# Recognizing a Tryptophan-Rich Loop and a Phenylalanine-Bearing Helix: A Nanobody Case Study

The target is a DUF6922 domain-containing protein from Bacillota; the sequence shown may be only one domain of it. The binder is a nanobody. Every structure and outcome below was computed by a prediction model, and none was measured in the laboratory.

Target sequence: MKKTIPERFKIYFWDVNIDEIDLEKHKRFVIERILNYGDHQALFWLKENYDETMIKEAVKKSRNLTRKTARFWQAYFNLSEEEMRCFTKF

Starting binder sequence: EVQLVESGGGLVQAGGSLRLFCAASGFTIGDYDVAWLRQAPGKRREWVALIMIGGTTYYADSVKDRFTISRDNAKNTVSLQMNSLKPEDTAIYFCARRRSPGSALWGQGTQVTVSS

Co-folded model of the target and the binder:
């Protein structure tokens, strides 16, 4: 049975066809959106569906995090700016 | 006052090309994920393309490889290049960004009509 985004979190995906989102195929997009805009319940859901390694990888490699989000997760994962694409121009 | 204004719509023959523009005023467009959506008569609004803050793009399957979303931060605009247009692409096209959870800032839309 294919997992879908819970109804209560669909407000974070208003700008895409939610029915076309596959939690495996589009995992980077889902992680980025919830990290940027989700509440505590959405974050709990995210951690239940993606392990911490996948979330950390998204934090390091994404250029799509807001500045606030990037700084929060930098501290959470104890990352240097050089490890995060949000803070580098490369 | 924050606004999005779409432009560039018009009548075009099937197989043709058209470029739409979404101009932001009152805010920096590069600070937001920006989407293009469209609504044909009698249908619900459907997503077309998304450009994220960092420049990553996503497309609806129906327009993939024909449409290109891009952003010009110097002009504070997002654009949609539409190639190989089909009559099915006929719609009012809107750009939008997030305003709050469950709410969006929309433009008034620009009409695109594709004739055979």
């Amino acid at each position: 049975m294919k997992k879908t985004i819970p109804e209560r979190f669909k407000i974070y995906f208003w700008d895409v066809n939610i029915d076309e989102i596959d939690l495996e195929k589009h995992k980077r997009f889902v992680i980025e959106r919830i990290l940027n805009y989700g509440d505590h319940q959405a974050l709990f859901w995210l951690k239940e569906n993606y392990d911490e390694t996948m979330i950390k990888e998204a934090v390091k490699k994404s250029r799509n995090l807001t500045r606030k989000t990037a700084r929060f997760w930098q501290a959470y994962f104890n990352l240097s700016e050089e490890e995060m694409r949000c803070f580098t121009k490369f | 006052e924050v606004q999005l204004v779409e432009s560039g719509g018009g009548l075009v023959q099937a197989g043709g090309s058209l470029r739409l523009f979404c101009a932001a005023s009152g805010f920096t467009i590069g600070d937001y994920d920006v989407a293009w959506l469209r609504q044909a008569p009698g249908k619900r609004r459907e997503w077309v393309a998304l450009i994220m803050i960092g420049g990553t793009t996503y497309y609806a399957d129906s327009v993939k490889d024909r449409f290109t979303i891009s952003r010009d931060n110097a002009k504070n605009t997002v654009s949609l290049q539409m190639n190989s247009l089909k009559p099915e692409d006929t719609a009012i096209y809107f750009c939008a960004r997030r305003r709050s959870p469950g709410s969006a800032l929309w433009g008034q839309g620009t009409q695109v009509t594709v004739s055979s």

Residues are numbered sequentially along each chain as shown, not by an antibody scheme.

The site poses a mixed chemical problem. Target helices present Phe29 and Tyr37 among the charged residues Glu20, Glu32 and Arg33, with polar Asn36 nearby. Loops add Trp14, Asp15, Val16 and Asn17 on one side, and Lys25, Arg63, Asn64, Leu65 and Thr66 elsewhere. A binder must cover the greasy surfaces without leaving the charges poorly matched.

In the starting model, CDR1 of the binder offered Asp33 to target Arg33 as a salt bridge. In CDR2, Leu50, Met52 and Tyr58 lay against target Phe29, while Gly54 and Thr56 hydrogen-bonded to the 63–64 loop. Ala96, Arg98 and Ala104 of CDR3, with framework Trp106, covered target Trp14. Framework Trp47 sat over target residues 15–17. This design was the first parent; each step below was compared with the parent of the moment.

## Step 1: Gly54Asp

In terms of predicted binding, Gly54Asp was a large step backward from the parent, and it was not kept. Gly54, in CDR2, had paired backbone to backbone with target Arg63 and used its backbone to hydrogen-bond to target Asn64. With Asp54 the model settled on no reliable arrangement, so no new contacts can be read. An acid near Arg63 might look attractive, but glycine has no side chain, and the added bulk probably did not fit.

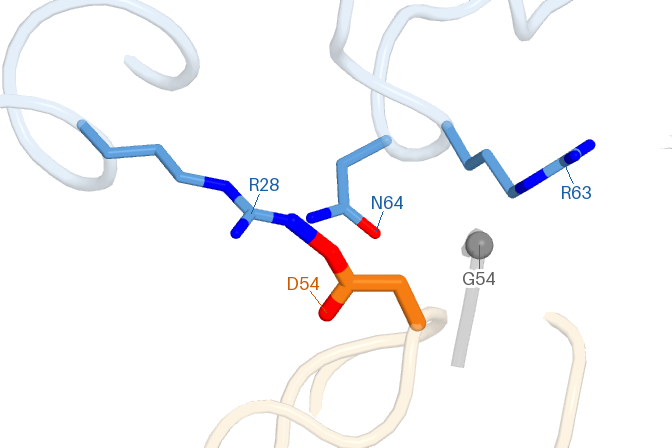
Gly54Asp, with the old side chain in gray, the new one in orange and target residues Arg28, Arg63 and Asn64 in blue. Each close-up shows one of several predicted models, with close polar atoms joined by dashes; the text goes by what most predictions agree on, which may be fewer bonds.

## Step 2: Asp33Glu

Following Asp33Glu, the complex with the target was predicted to be more stable, and the mutation was carried forward. In CDR1, Asp33 had made a salt bridge with target Arg33. Glu33 kept it and also lay against target Tyr37, though it came near the like-charged Asp15. Elsewhere, binder Arg98 gained a salt bridge with target Asp15 and contact with target Arg33, and Leu50 touched Asp15. The likely benefit is length: glutamate carries the same charge on a longer chain.

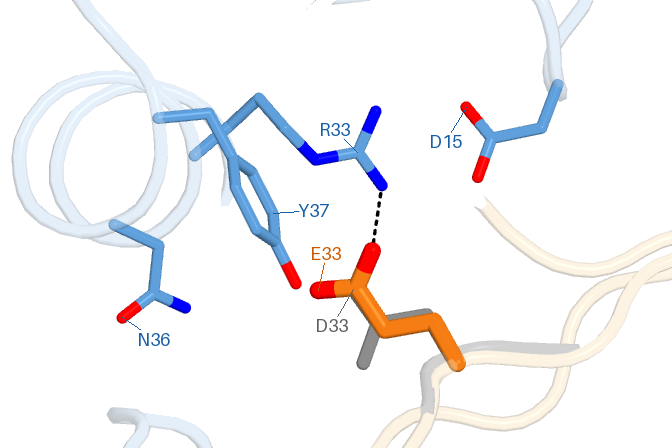
Asp33Glu, shown with target residues Asp15, Arg33, Asn36 and Tyr37.

## Step 3: Ile53Thr + Gly102His

Evaluated Ile53Thr + Gly102His. This binder was predicted to bind far more weakly than the parent, which stayed in place. In CDR2, Ile53 had lain against target Thr66; Thr53 instead hydrogen-bonded through its side chain to the backbone of target Asn64. In CDR3, Gly102 had only grazed target Ile11, whereas His102 rested against it. New contacts therefore did not bring better predicted binding. Losing greasy surface at position 53 may have mattered, but the pair cannot be separated.

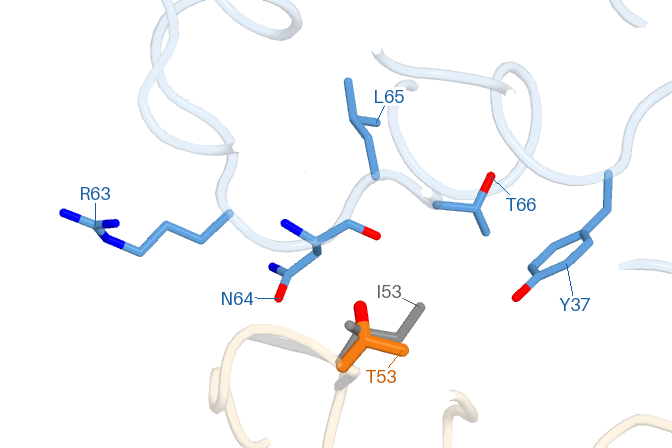
Ile53Thr, shown with target residues Tyr37, Arg63, Asn64, Leu65 and Thr66.

## Step 4: Met52Leu + Tyr58Leu

The complex formed by the target and the binder bearing Met52Leu + Tyr58Leu was predicted to be tighter than with the parent, and both mutations were retained. Both positions are in CDR2. Met52 had covered target Phe29 and Asn64, and Leu52 did the same; Tyr58 had lain against Phe29, as did Leu58. Leucine suits a greasy partner such as Phe29, but so did the residues it replaced. The contacts do not explain the gain or show which mutation supplied it.

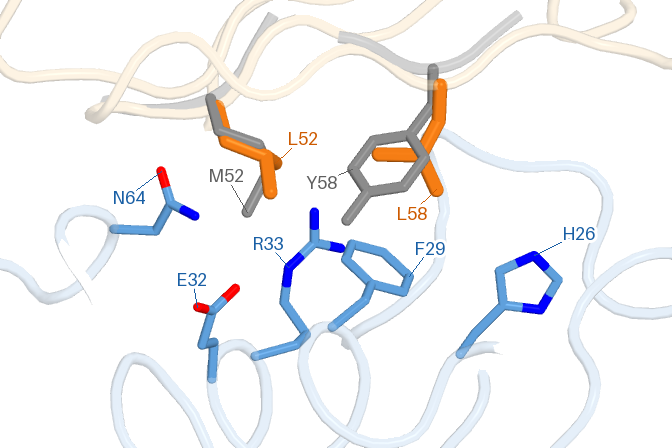
Met52Leu + Tyr58Leu, shown with target residues His26, Phe29, Glu32, Arg33 and Asn64.

## Step 5: Ile53Leu + Ser100Gly

In terms of predicted binding, Ile53Leu + Ser100Gly was an improvement over the parent, and the pair was adopted. In CDR2, Ile53 had touched target Asn64 and Thr66, and Leu53 held the same neighbors. Ser100, in CDR3, had no lasting contact with the target, and neither did Gly100. Isoleucine and leucine are equally greasy and alike in size, so the contact list leaves the improvement unexplained, and credit cannot be divided.

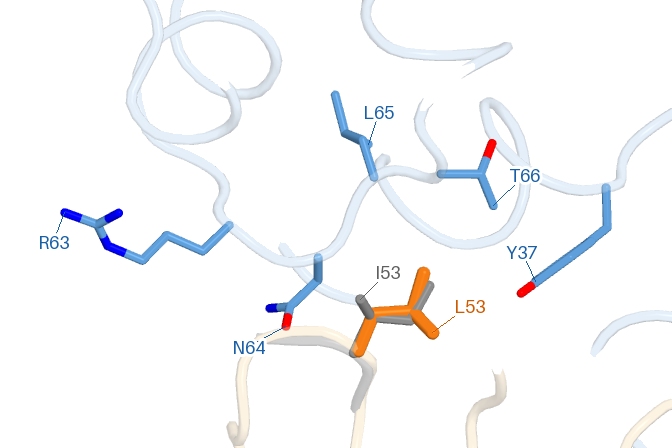
Ile53Leu, shown with target residues Tyr37, Arg63, Asn64, Leu65 and Thr66.

## Step 6: Leu52Thr

Following Leu52Thr, the complex with the target was predicted to be far less stable, and the parent was unchanged. Leu52, in CDR2, had covered target Phe29 and Asn64. With Thr52 the predicted complex lost its definition, and no replacement contacts could be assigned. Threonine is smaller and more polar, so it probably offered Phe29 too little greasy surface.

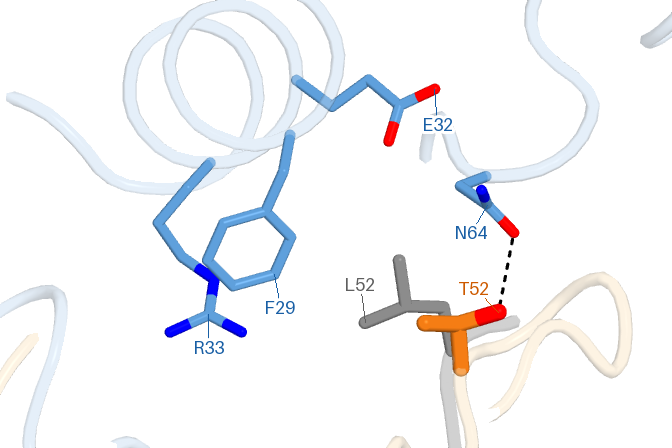
Leu52Thr, shown with target residues Phe29, Glu32, Arg33 and Asn64.

## Step 7: Ala35Ser + Ala104Ile

Evaluated Ala35Ser + Ala104Ile. This binder was predicted to bind more strongly than the parent, and it became the new one. In CDR1, Ala35 had scarcely met target Asp15; Ser35 hydrogen-bonded to it and lay against it. In CDR3, Ile104 covered target Trp14 as Ala104 had. Trp47 lost its hydrogen bond to the backbone of Asp15, Leu50 lost contact with Asp15, and Glu33 no longer sat close to that like charge. A polar serine beside an acid and a larger greasy chain beside tryptophan both make chemical sense, but their shares are unknown.

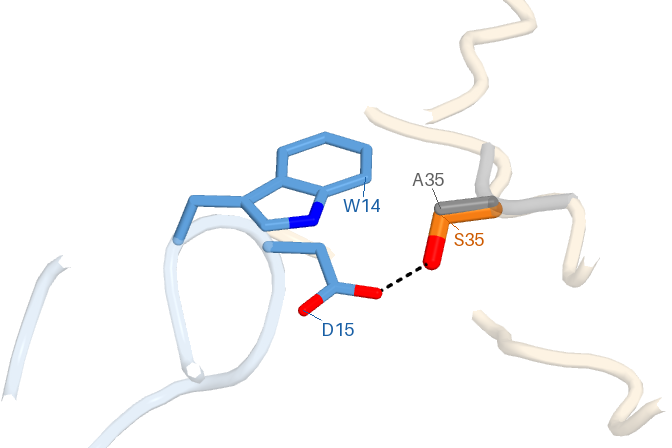
Ala35Ser, shown with target residues Trp14 and Asp15.

## Step 8: Gly54Tyr

The complex formed by the target and the binder bearing Gly54Tyr was predicted to be much looser than with the parent, so Gly54 remained. This CDR2 glycine still made its backbone pairing with target Arg63 and its backbone hydrogen bond to target Asn64. Tyr54 gave no dependable placement from which to read contacts. Tyrosine is uncharged, unlike the aspartate of step 1, which points to side-chain bulk as the likelier shared difficulty.

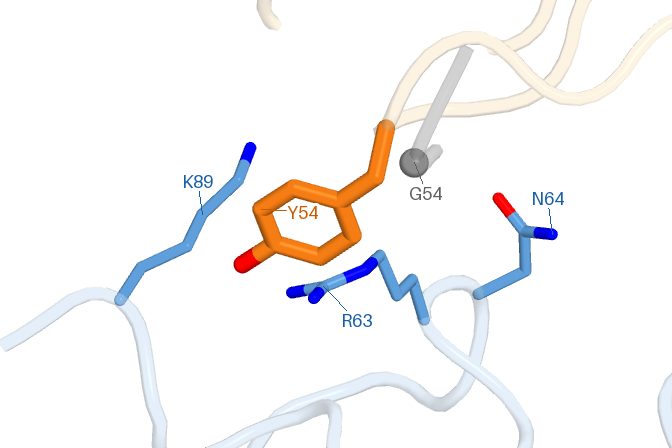
Gly54Tyr, shown with target residues Arg63, Asn64 and Lys89.

## Step 9: Arg97Glu + Ile104Leu

In terms of predicted binding, Arg97Glu + Ile104Leu was a large step backward from the parent, and neither mutation was kept. Both lie in CDR3. Arg97 had brushed target Trp14, while Glu97 made no steady contact; Leu104 still covered Trp14, as Ile104 had. Around them, Ala96 lost Trp14 and Ser35 lost its packing against target Asp15, though Pro101 gained target Tyr12. Glu33 also moved near Asp15, and binder Arg98 near target Arg33. These like-charge approaches may have contributed, but the two mutations remain entangled.

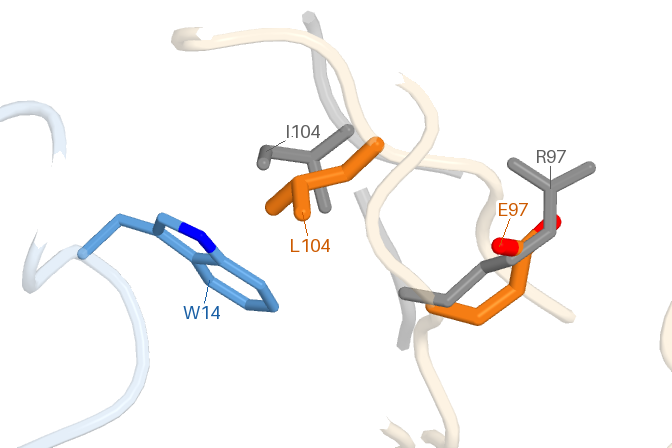
Arg97Glu + Ile104Leu, shown with target residue Trp14.

## Step 10: Gly30Ser + Asp31Ser

Following Gly30Ser + Asp31Ser, the complex with the target was predicted to be about equally stable, and the parent was retained. Neither CDR1 residue had a steady target contact before, and neither serine gained one. Removing the charge of Asp31 made little predicted difference, as might be expected away from the interface.

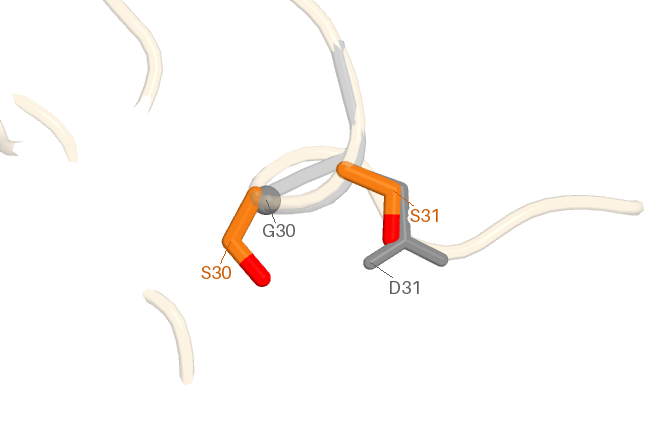
Gly30Ser + Asp31Ser, with no target residue close enough to be drawn.

## Step 11: Leu58Tyr

Evaluated Leu58Tyr. This binder was predicted to bind about as strongly as the parent, which was left as it was. In CDR2, Leu58 and Tyr58 both lay against target Phe29, and either a greasy or an aromatic side chain plausibly suits that ring. Nearby, Glu33 gained packing against target Arg33, while Trp47 lost target Asn17. Framework Asp61 lost both its backbone hydrogen bond to target Glu20 and its unfavorable closeness to that acid. Since this mutation alone reversed half of step 4 at little predicted cost, Met52Leu may have supplied more of the earlier gain, though the surroundings had since changed.

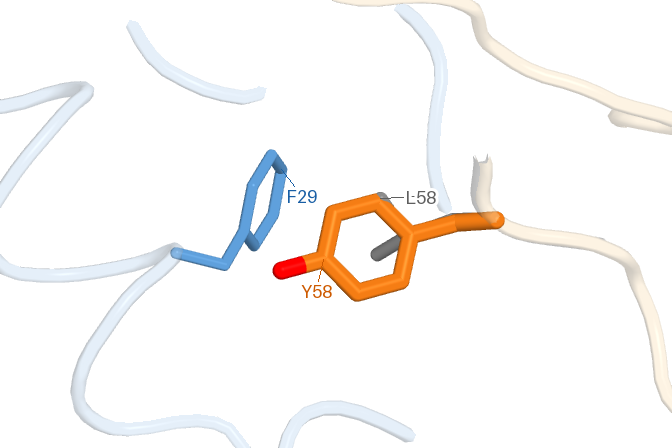
Leu58Tyr, shown with target residue Phe29.

## Step 12: Leu52Ile

The complex formed by the target and the binder bearing Leu52Ile was predicted to be much looser than with the parent, and Leu52 stayed. This CDR2 residue had covered target Phe29 and Asn64; Ile52 left the predicted pose too uncertain to interpret. Isoleucine is as greasy as leucine but branches closer to the backbone. Shape, as well as greasiness, therefore probably matters here.

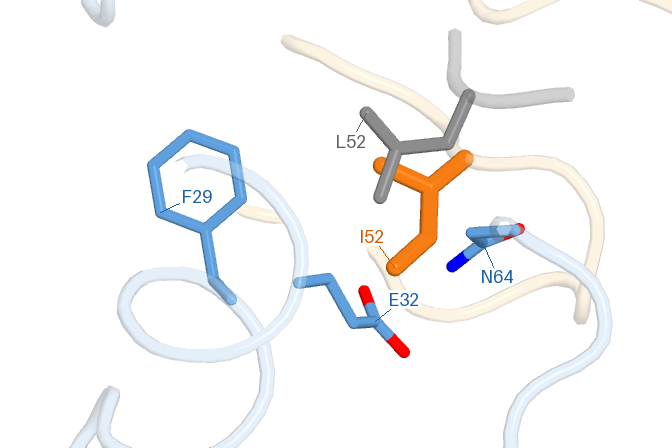
Leu52Ile, shown with target residues Phe29, Glu32 and Asn64.

## Step 13: Leu52His + Ala96Val

In terms of predicted binding, Leu52His + Ala96Val was a large step backward from the parent, and it was set aside. Leu52, in CDR2, had faced target Phe29 and Asn64, while Ala96, in CDR3, had lain against target Trp14. No trustworthy contacts emerged for His52 or Val96. Histidine is more polar than leucine and probably a poorer match for Phe29, but the part played by Val96 is unresolved.

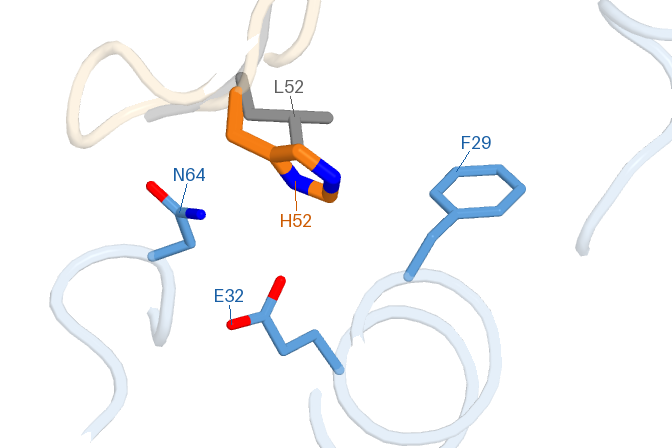
Leu52His, shown with target residues Phe29, Glu32 and Asn64.

## Step 14: Leu53Glu + Arg98Asn

Following Leu53Glu + Arg98Asn, the complex with the target was predicted to be far less stable, and the parent held. In CDR2, Leu53 had touched target Asn64 and Thr66; in CDR3, Arg98 had lain against target Tyr37. The model did not place either replacement reliably. Glutamate exchanges a greasy surface for a charge, and asparagine is shorter than arginine, so either change could have hurt.

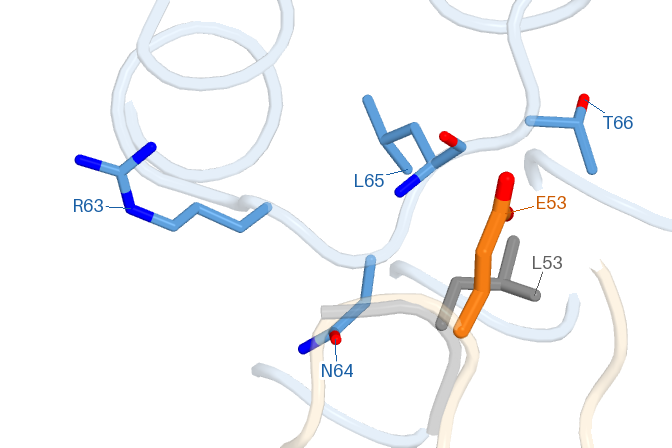
Leu53Glu laid onto the earlier design's pose, shown with target residues Arg63, Asn64, Leu65 and Thr66.

## Step 15: Leu50Phe + Tyr59Arg

Evaluated Leu50Phe + Tyr59Arg. This binder was predicted to bind far more weakly than the parent, and neither CDR2 mutation was adopted. Leu50 had lain against target Phe29; Phe50 touched Asp15 and Val16 as well. Tyr59 had only skimmed target Glu20, and Arg59 had no steady contact. Glu33 gained a hydrogen bond to target Tyr37 and Arg98 regained Trp14, but Trp47 lost Asn17, and Asp61 lost its backbone hydrogen bond to Glu20 along with the nearby like charge. The larger Phe50 may have disturbed its neighbors, but the contacts do not settle the matter.

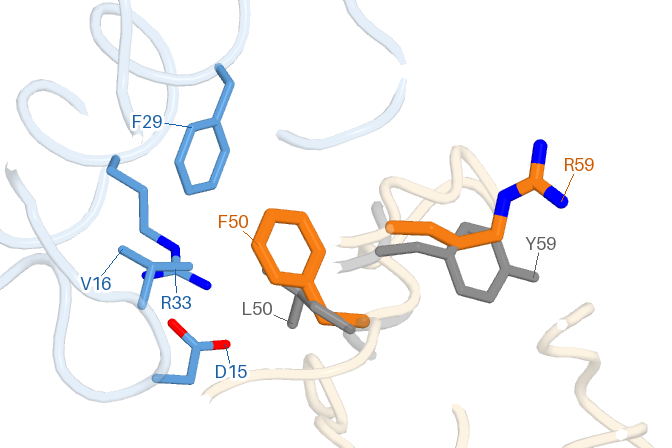
Leu50Phe + Tyr59Arg, shown with target residues Asp15, Val16, Phe29 and Arg33.

## Step 16: Glu33Asp + Ile104Leu

The complex formed by the target and the binder bearing Glu33Asp + Ile104Leu was predicted to be looser than with the parent, which was kept. In CDR1, Asp33 preserved the salt bridge with target Arg33 but lost Glu33's contact with target Tyr37. In CDR3, Leu104 covered target Trp14 as Ile104 had. Arg98 gained Trp14, while Gly54 lost its backbone pairing with target Arg63. The shorter acid's reduced reach is a plausible cause, consistent with step 2, but Leu104 may have contributed.

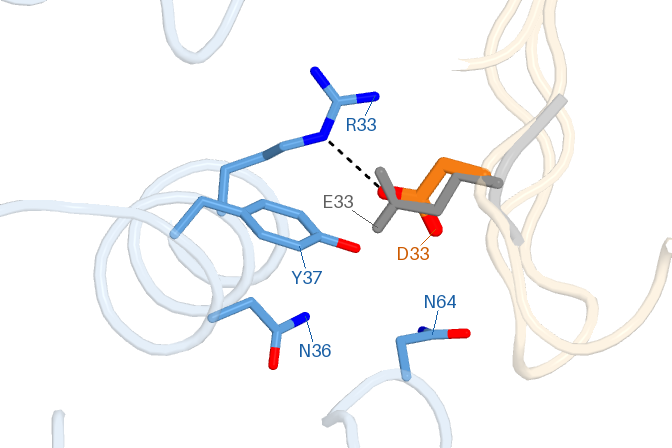
Glu33Asp, shown with target residues Arg33, Asn36, Tyr37 and Asn64.

## Step 17: Ser35Arg + Leu50Arg

In terms of predicted binding, Ser35Arg + Leu50Arg was a large step backward from the parent, and it was rejected. Ser35, in CDR1, had hydrogen-bonded to target Asp15 and lain against it; Leu50, in CDR2, had lain against target Phe29. Neither arginine found a dependable place in the model. A positive charge might have suited Asp15, but a long, charged chain is probably a poor substitute for leucine against Phe29.

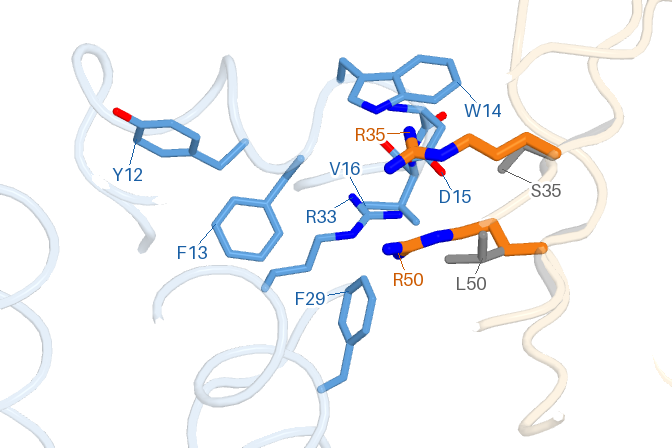
Ser35Arg + Leu50Arg laid onto the earlier design's pose, shown with target residues Tyr12, Phe13, Trp14, Asp15, Val16, Phe29 and Arg33.

## The resulting design

The best design overall was the parent established at step 7. It combined Asp33Glu, Ala35Ser, Met52Leu, Ile53Leu, Tyr58Leu, Ser100Gly and Ala104Ile, and was predicted to bind far more strongly than the starting nanobody.

Final binder sequence: EVQLVESGGGLVQAGGSLRLFCAASGFTIGDYEVSWLRQAPGKRREWVALILLGGTTLYADSVKDRFTISRDNAKNTVSLQMNSLKPEDTAIYFCARRRGPGSILWGQGTQVTVSS

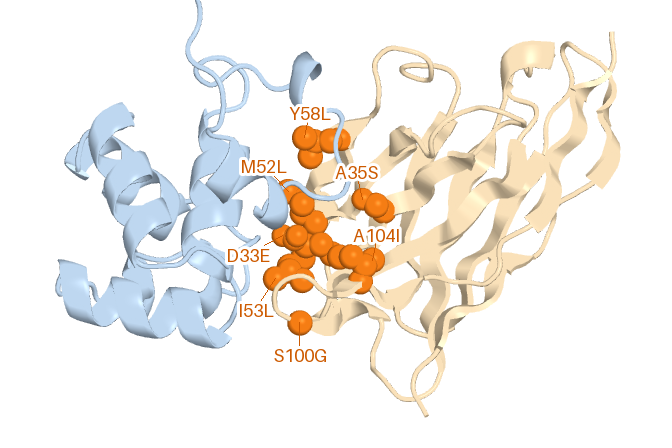
The whole final complex, with the target in pale blue, the binder in pale orange and the side chains that differ from the start as orange spheres.

## What this target wants from a binder

The predictions favor a greasy CDR2 surface against target Phe29, bordered by well-placed polar contacts. Position 52 is the most demanding: leucine was favored, while threonine and isoleucine each failed badly on their own, and histidine failed in a pair. Position 58 is more forgiving, accepting leucine or tyrosine. At position 50, leucine remains the safest choice, since phenylalanine and arginine appeared only in losing pairs. At position 53, the predictions favor a greasy leucine over threonine or glutamate, though every mutation there had a partner.

Position 54 calls for glycine. Aspartate and tyrosine each failed alone, so side chains are best avoided where the backbone meets target Arg63 and Asn64.

In CDR1, position 33 favors glutamate, an acid long enough to pair with target Arg33 and also reach Tyr37. A small polar serine at position 35 appears to suit target Asp15, although it arrived together with Ile104. Positions 30 and 31 lie outside the contacts and tolerated serine.

In CDR3, small or greasy residues at positions 96 and 104 cover target Trp14. Isoleucine at 104 belonged to a winning pair and leucine to losing ones, but neither was tested alone. Arg98 is worth keeping for its contact with Tyr37, with similar caution. Above all, the predictions advise against judging a mutation by the number of contacts it adds: several variants gained contacts and were still expected to bind less well.